# Reading a binder interface on a TonB C-terminal domain

The surface covered by this small three-helix binder has two parts: a helix studded with charged side chains around a methionine, and the last few residues of the chain, where a strand runs out into a loose end. A short loop beside them completes the site. Both charge and shape count here, because arginines, a glutamate and greasy patches lie close together.

The target is a TonB C-terminal domain-containing protein from *Paremcibacter congregatus*. Every structure and every effect described here was computed; nothing was measured at the bench.

Target sequence: MMNIKHMIKIAVATALISLPFVSVNSASANEVADWQGKVGQKIAKKQIYPRSAMRKEIEGSAKIKVSIARTGEIKNFEMIEKTGHDVLDQEVPKLMDRLNPLPTPPASLTDDQLSFVMPISWRLQ

Starting binder sequence: SAITRRERRVILRLLDRTVERVRRDGDVAAGRAFLERVRPLVRSPGDLQFYHAAEHEIEEAIAAL

Backbone model:
Amino acid sequence: MMNIKHMIKIAVATALISLPFVSVNSASANEVADWQGKVGQKIAKKQIYPRSAMRKEIEGSAKIKVSIARTGEIKNFEMIEKTGHDVLDQEVPKLMDRLNPLPTPPASLTDDQLSFVMPISWRLQ
Amino acid sequence: SAITRRERRVILRLLDRTVERVRRDGDVAAGRAFLERVRPLVRSPGDLQFYHAAEHEIEEAIAAL
């Protein structure tokens, strides 16, 4: 049986964060991957499945366009794909508040790459 | 195996009662024991989201004491 820390790592892998293409060298790619992992871990930790949605077995996925400062502060966000359920969609702004600030991004991310798509899913499986 | 739909419904009822015991009676130990009993059942990403939701509610109830 995997412990909760290992399950958090698995959840991070399934909540893949989409970033624009970065210049690839081994050091920069490692830094970006490490940062993406930290962001995913924070999402998994701060995400809350609303009680009413869980009771009604409502599942859904959203894609959120997020812009951050070099400090990791969330400057703005926009739901570019909604979950199809009001109860889950209404959780998104609350999650953004709890995520703020994100882990500080590495210097190897360009200014354009500080805007990215964050996939979020609520699942019971 | 992962938490089944039937098991989840039972655990949610126990969560409701446990949160009430924490809020009404200050029974922090009941809240902690509930989380300890559920934690080994976590197998899937959905189980993890369920556990985090339960943990959040119990921690909020404890913080409100």
């Amino acid at each position: 049986m995997m412990n909760i820390k290992h399950m958090i790592k698995i959840a991070v892998a399934t909540a893949l964060i989409s970033l624009p293409f970065v210049s690839v060298n081994s050091a920069s790619a490692n830094e970006v991957a490490d940062w993406q992992g930290k962001v995913g871990q924070k999402i998994a930790k701060k995400q809350i499945y609303p009680r009413s949605a869980m009771r009604k077995e409502i599942e859904g996925s959203a894609k959120i366009k997020v812009s951050i400062a070099r400090t990791g502060e969330i400057k703005n966000f926009e739901m570019i794909e909604k979950t199809g359920h009001d109860v889950l969609d209404q959780e998104v702004p609350k999650l953004m508040d709890r995520l703020n600030p994100l882990p500080t991004p590495p210097a190897s991310l360009t200014d354009d790459q500080l805007s990215f798509v964050m996939p979020i899913s609520w699942r019971l499986q | 195996s992962a938490i089944t739909r039937r098991e989840r419904r039972v655990i949610l009822r126990l969560l409701d009662r446990t949160v009430e015991r924490v809020r009404r009676d200050g029974d922090v130990a009941a809240g902690r024991a509930f989380l300890e009993r559920v934690r080994p059942l976590v197998r899937s990403p959905g189980d993890l989201q369920f556990y985090h939701a339960a943990e959040h509610e119990i921690e909020e109830a404890i913080a409100a004491l």

Binder helices 1 and 3 do most of the work. On helix 1, binder R5 and R8 form salt bridges with target E57, L12 packs against target M54, and D16 pairs with target R51. On helix 3, the backbone of G46 hydrogen-bonds to the backbone of target Q125. Binder Q49 packs on target Y49 and hydrogen-bonds to the backbone of target S121 and R123. Further along, F50 packs on target M54, H52 hydrogen-bonds to the backbone of target A44, H56 packs on target I48, and binder E57 forms a salt bridge with target R51.

## Where helix 3 begins

The first mutant was L15V/P45K. Binder L15, on helix 1, only brushed target R51, while P45, at the start of helix 3, lightly touched target R123 and Q125. The mutant was a poorer predicted binder than the starting design, which remained the best design so far. Neither new side chain had a dependable modelled position. One likely problem is that K45 put a positive charge near target R123, also positive.

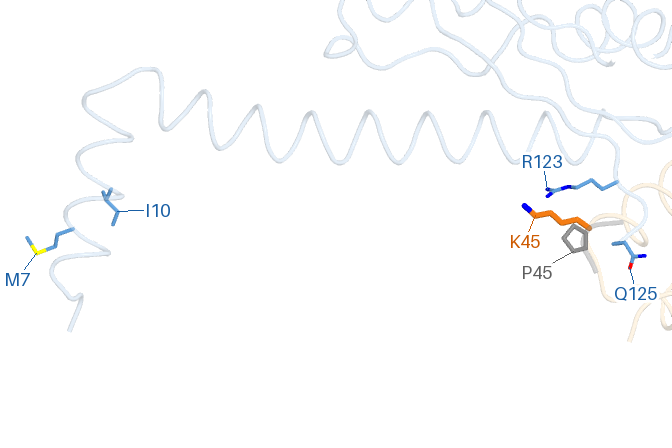
P45K near target M7, I10, R123 and Q125, with the old side chain in gray, the new one in orange and the target's residues in blue. In every panel, a dashed line is a polar contact in that particular model; a bond that most other predictions lack is treated as absent in the text.

Next came R43Y/S44M, in the loop leading into helix 3. Binder R43 had no lasting contact with the target, and S44 made slight contact with target L124 and Q125. The pair was predicted to be very harmful, so neither mutation was kept. The model gave no trustworthy placement for Y43 or M44, and the contacts leave the cause open.

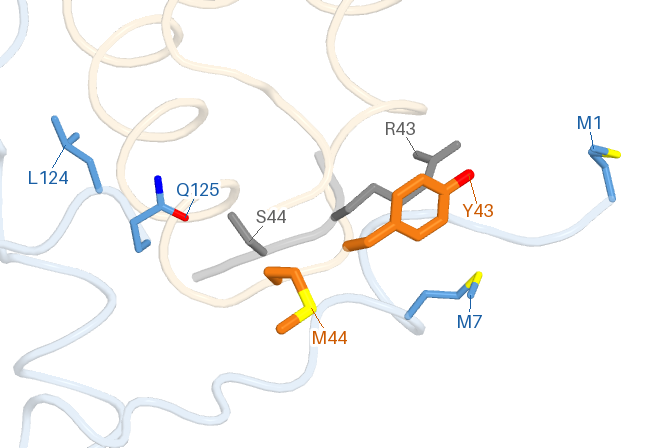
R43Y and S44M in the binder loop, with target M1, M7, L124 and Q125.

G46S/F50M changed two helix 3 residues with clear roles: the backbone bond from G46 to target Q125, and the packing of F50 on target M54. This mutant underperformed the best design so far in silico, and the starting residues stayed. The new contacts could not be read reliably. Serine adds a side chain where glycine has none, which may have crowded the close approach to the chain end.

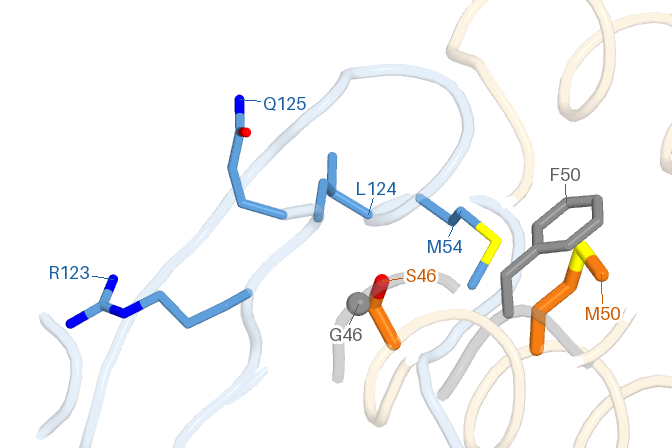
G46S and F50M beside target M54, R123, L124 and Q125.

## Helix 3 and its neighboring loop

Q49K/H52L altered two polar residues. Binder Q49 packed on target Y49 and hydrogen-bonded to the backbone of S121 and R123; binder H52 hydrogen-bonded to the backbone of A44. Together the mutations were predicted to impair binding severely, and both were dropped. The predicted pose was too uncertain to assign new contacts. Leucine's side chain cannot form hydrogen bonds, so losing the link to A44 probably contributed.

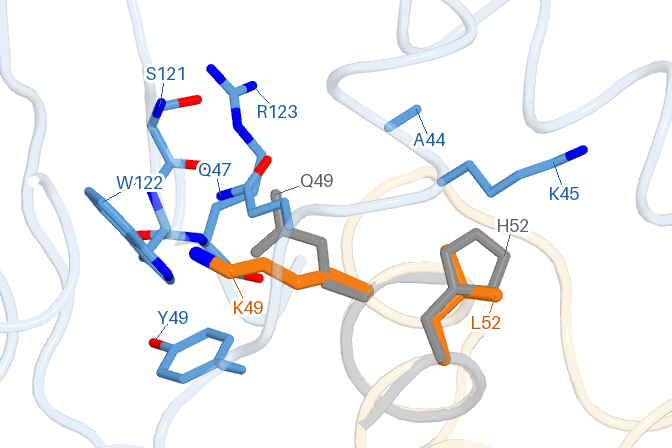
Q49K and H52L laid onto the earlier design's pose, near target A44, K45, Q47, Y49, S121, W122 and R123.

The P45M/E57D mutant touched both ends of helix 3. Binder P45 skimmed target R123 and Q125, and binder E57 held target R51 in a salt bridge. It was a far poorer predicted binder, leaving the best design so far untouched. No firm contacts emerged for M45 or D57. Aspartate keeps the negative charge but is shorter than glutamate, so it may have reached R51 less well.

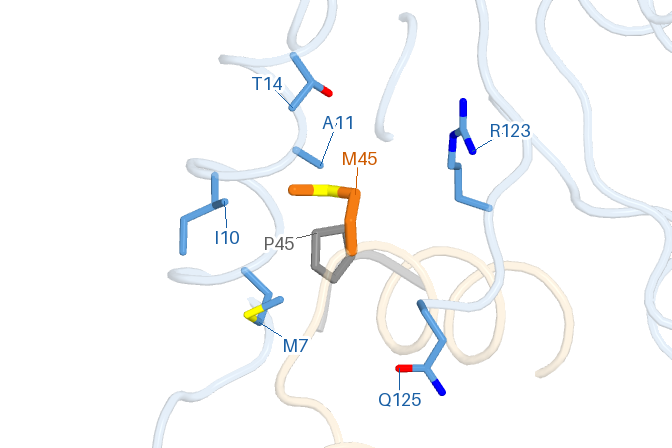
P45M with target M7, I10, A11, T14, R123 and Q125.

T4D/S44N paired a residue near the start of the binder with the loop before helix 3. Binder T4 had no steady contact, while S44 lightly met target L124 and Q125. The mutant was predicted to be harmful, and the earlier residues were retained. D4 still made no steady contact, and N44 kept only a faint touch on Q125. Binder R8 even gained a hydrogen bond to the backbone of L124, so the contacts do not explain the loss.

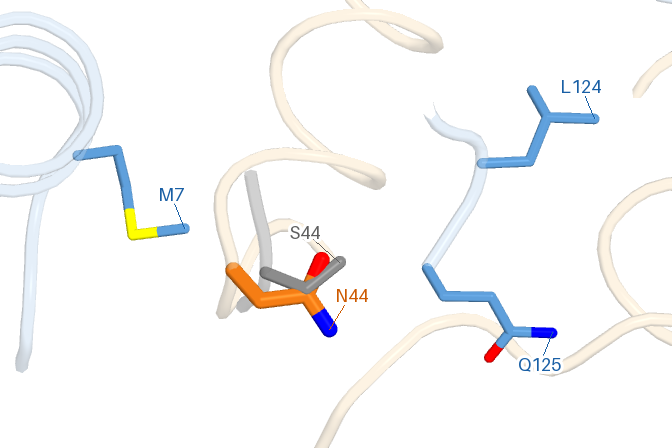
S44N beside target M7, L124 and Q125.

In R39Y/Q49V, binder R39 on helix 2 had no lasting target contact, whereas Q49 had its packing on Y49 and its bonds to the S121 and R123 backbone. This mutant did much worse in silico than the best design so far, which was carried on unchanged. Both replacements lacked a reliable modelled position. Valine's side chain cannot hydrogen-bond, so it could not replace what Q49 offered the strand.

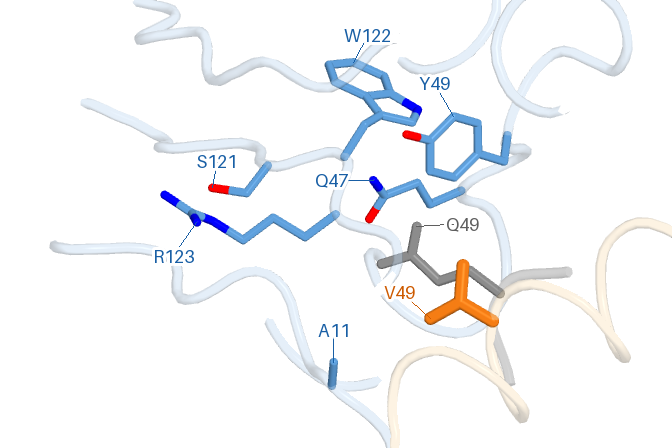
Q49V near target A11, Q47, Y49, S121, W122 and R123.

## Helix 1 against the target's charged helix

R5K/L15S sat on helix 1. Binder R5 packed on target E57 and formed a salt bridge with it; L15 grazed target R51. The mutant was predicted to impair binding, so R5 and L15 remained. K5 preserved both the packing and the salt bridge, and S15 gained a hydrogen bond to R51. However, binder E57 lost its salt bridge with that same arginine, which may have outweighed the gain.

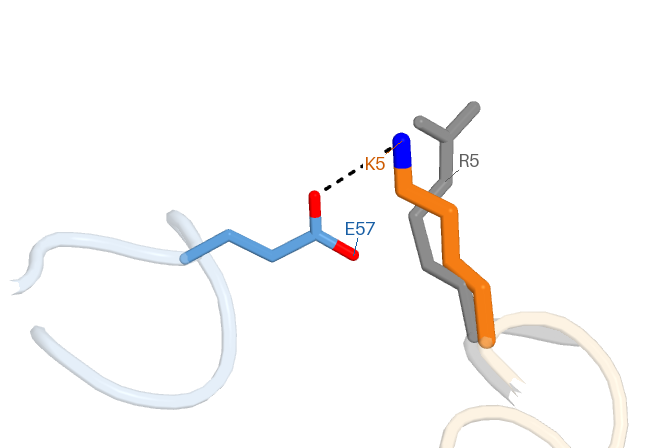
R5K facing target E57.

L12M/Q49E joined the two helices. Binder L12 packed on target M54, and binder Q49 again bridged Y49 and the backbone of S121 and R123. The combination was predicted to be strongly harmful and was not carried forward. The altered interface could not be placed with confidence. Glutamate is close to glutamine in size but swaps a neutral amide for a negative charge, a change this polar spot may not tolerate.

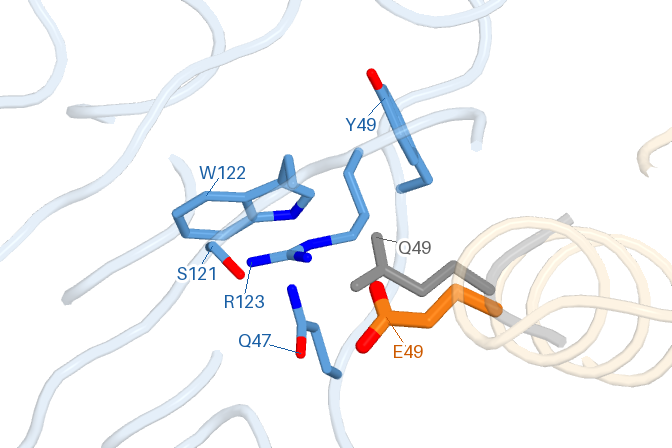
Q49E laid onto the earlier design's pose, with target Q47, Y49, S121, W122 and R123.

L12F/Y51W again altered the residue packed on target M54, this time alongside binder Y51 on helix 3, which had no lasting contact. The mutant was a poorer predicted binder, and the best design so far kept L12 and Y51. Neither aromatic replacement settled into a believable set of contacts. Phenylalanine is bulkier than leucine and may have fitted less well beside M54.

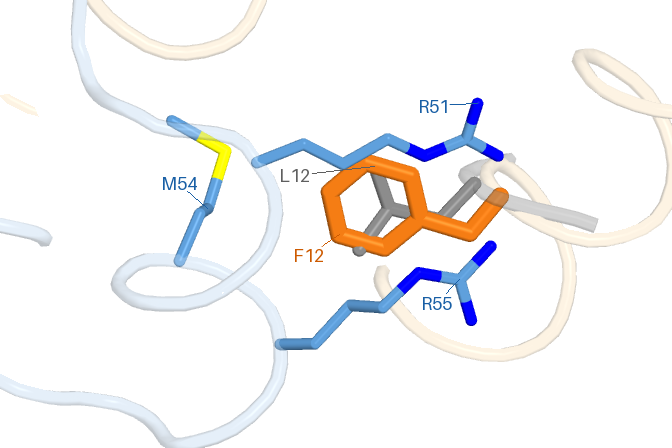
L12F near target R51, M54 and R55.

## Around the target's N-terminal stretch

V42W/L48Y introduced two large aromatic residues, one in the loop and one on helix 3. Neither binder V42 nor L48 had a steady target contact beforehand. The mutant fell far behind the best design so far in silico, and both mutations were discarded. Their new surroundings were not modelled reliably. Extra bulk at two lightly used sites may have disturbed the fit, though the contacts cannot confirm it.

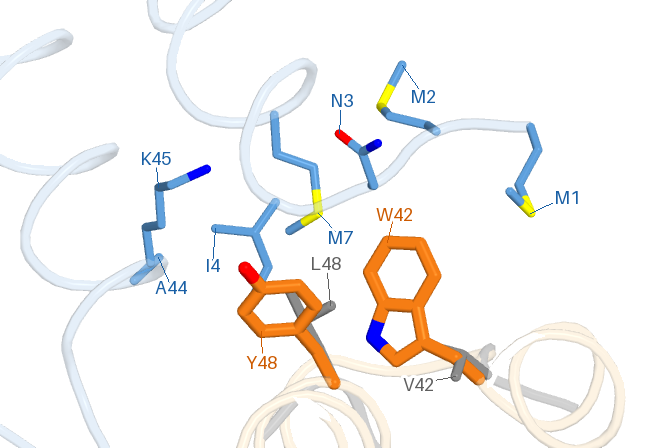
V42W and L48Y near target M1, M2, N3, I4, M7, A44 and K45.

P45E/F50L returned to the start of helix 3 and the residue over target M54. Binder P45 had brushed R123 and Q125, while F50 packed on M54. This mutant was predicted to improve binding greatly and became the best design so far, with E45 and L50 both carried forward. E45 formed a hydrogen bond to target T14, L50 still packed on M54, and binder V42 now packed on target M7. A negative side chain probably suits the neighborhood of R123, but the two mutations were not separated.

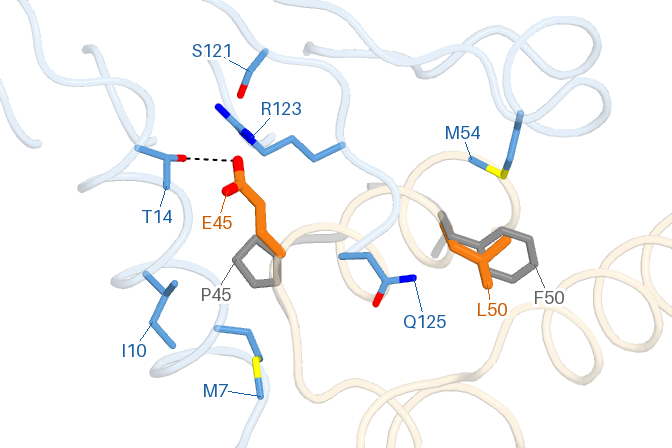
P45E and F50L near target M7, I10, T14, M54, S121, R123 and Q125.

On that new background, R23A/H52Q combined a helix 1 residue without steady target contact and the histidine bonded to the A44 backbone. It was predicted to be harmful, so R23 and H52 stayed. A23 still had no steady contact, while Q52 kept the hydrogen bond to A44. Binder Y51 also gained packing on target I4. Nothing in these contacts accounts for the poorer prediction.

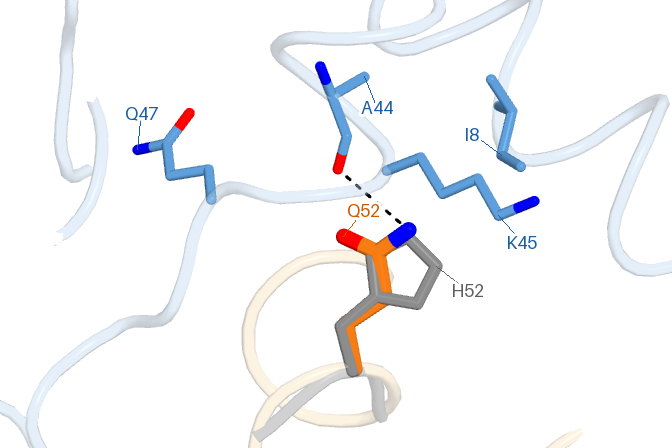
H52Q near target I8, A44, K45 and Q47.

## The outer turns of helix 3

H52Q/H56R changed two histidines one helical turn apart. Binder H52 hydrogen-bonded to the backbone of target A44, and H56 packed on target I48. The pair underperformed in silico, and both histidines were retained. R56 kept the packing on I48, but Q52 now made only slight contact with I8 and A44. Losing the hydrogen bond to A44 may be part of the reason.

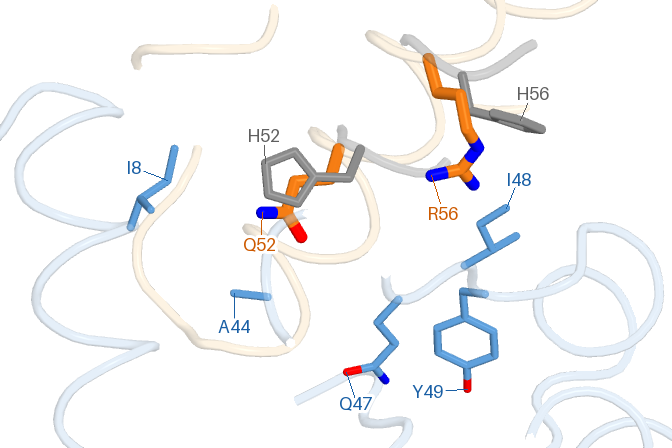
H52Q and H56R with target I8, A44, Q47, I48 and Y49.

In H52Q/A53F, the same H52 change met a new partner: binder A53, which had only lightly touched target Y49 and M54. The mutant was a far better predicted binder, so Q52 and F53 joined E45 and L50 in the best design so far. Q52 held its bond to the A44 backbone, F53 packed on Y49, R51 and M54, and Q49 gained packing on W122, although L15 lost its packing on R51. Phenylalanine's larger aromatic surface is a plausible source of the gain. H52Q had not helped in its two earlier pairings, but A53F was never tested alone.

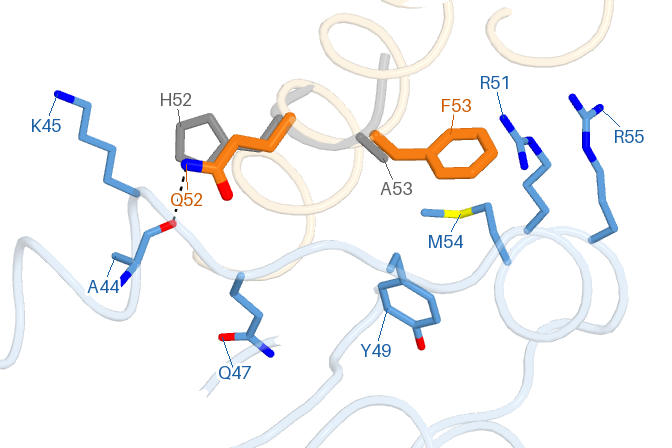
H52Q and A53F near target A44, K45, Q47, Y49, R51, M54 and R55.

R9Y/G46M replaced binder R9, by now in a salt bridge with target E57, and G46, whose backbone bonded to that of Q125. The mutant was predicted to impair binding, so R9 and G46 were kept. Y9 made no steady contact. M46 packed on R123, L124 and Q125, but the backbone bond was gone, as was Q49's packing on W122. The lost charge pairing and backbone bond probably cost more than the new packing supplied.

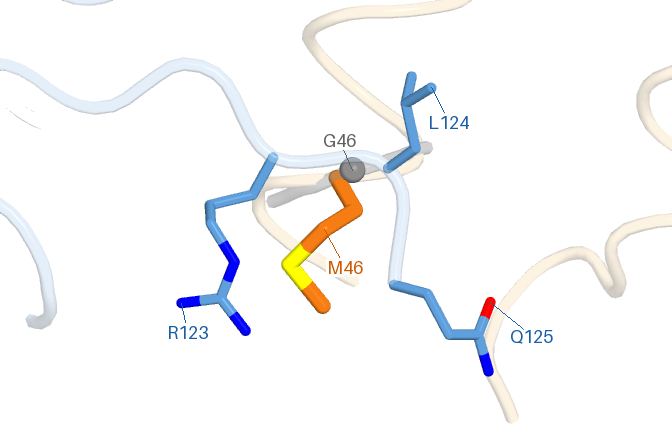
G46M near target R123, L124 and Q125, with the old binder laid onto the new pose.

L48R/H56R put two arginines on helix 3. Binder L48 had no steady target contact, and H56 packed on target I48. This mutant outperformed the best design so far in silico, and both arginines were adopted. R48 made a light contact with A44, R56 kept its packing on I48, and Q52 added a hydrogen bond to the backbone of K45. That extra bond may have helped, but the direct contacts of the arginines explain little.

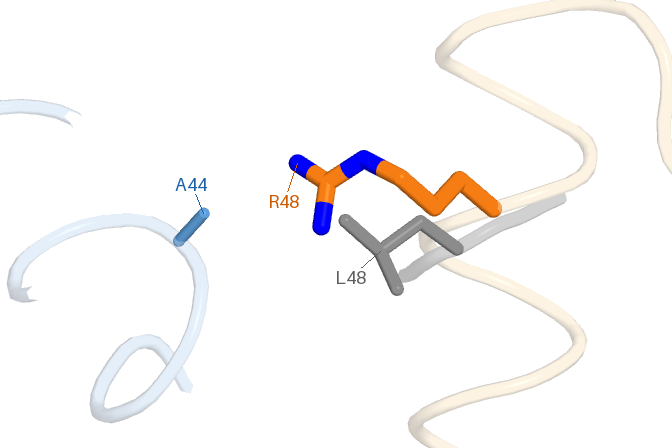
L48R beside target A44.

This last mutant is the overall best, carrying P45E, L48R, F50L, H52Q, A53F and H56R. It is predicted to bind far better than the starting design, with a confidently modelled interface.

Final binder sequence: SAITRRERRVILRLLDRTVERVRRDGDVAAGRAFLERVRPLVRSEGDRQLYQFAEREIEEAIAAL

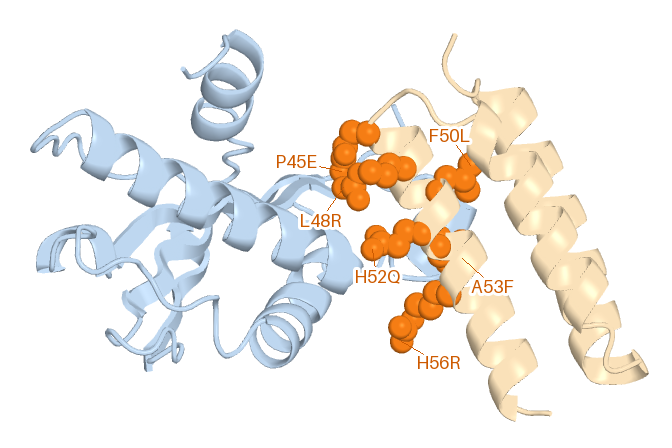
The whole final complex, with the target in pale blue, the binder in pale orange and the side chains that differ from the start as orange spheres.

## What this target wants from a binder

The predictions favor a helix 1 with positive side chains facing target E57 and a negative one facing R51 and R55. In the final model, binder R5, R8 and R9 fill the first role and D16 the second. Binder E57, on helix 3, adds another salt bridge to R51. Lysine at position 5 kept its contacts, so the poorer result of that pair does not show that arginine is essential there.

Around target M54, the favored side chains are nonpolar: L12, L50 and F53. Greasiness alone is not enough, since methionine or phenylalanine at position 12 and methionine at position 50 all appeared in poorer mutants, though always with a partner mutation. F53 is a promising way to cover Y49, R51 and M54, with its share of the credit unproven.

At the chain end, the predictions favor glycine at position 46, where both replacements came with losses, and glutamine at position 49. Lysine, valine and glutamate at 49 each appeared in a much poorer mutant, so a neutral side chain able to hydrogen-bond to the strand backbone looks valuable. Near R123, glutamate at position 45 is favored over the lysine and methionine tried there.

On the outer turns, a polar residue at position 52 that bonds to the backbone of A44 is a sensible choice, but keeping that bond did not guarantee a better prediction. Arginine at 56 depended on its company, and arginine at 48 was seen only once. The cautions are to avoid placing positive charge beside R123, giving up backbone bonds for extra packing, or adding large aromatics where the binder has no steady contact.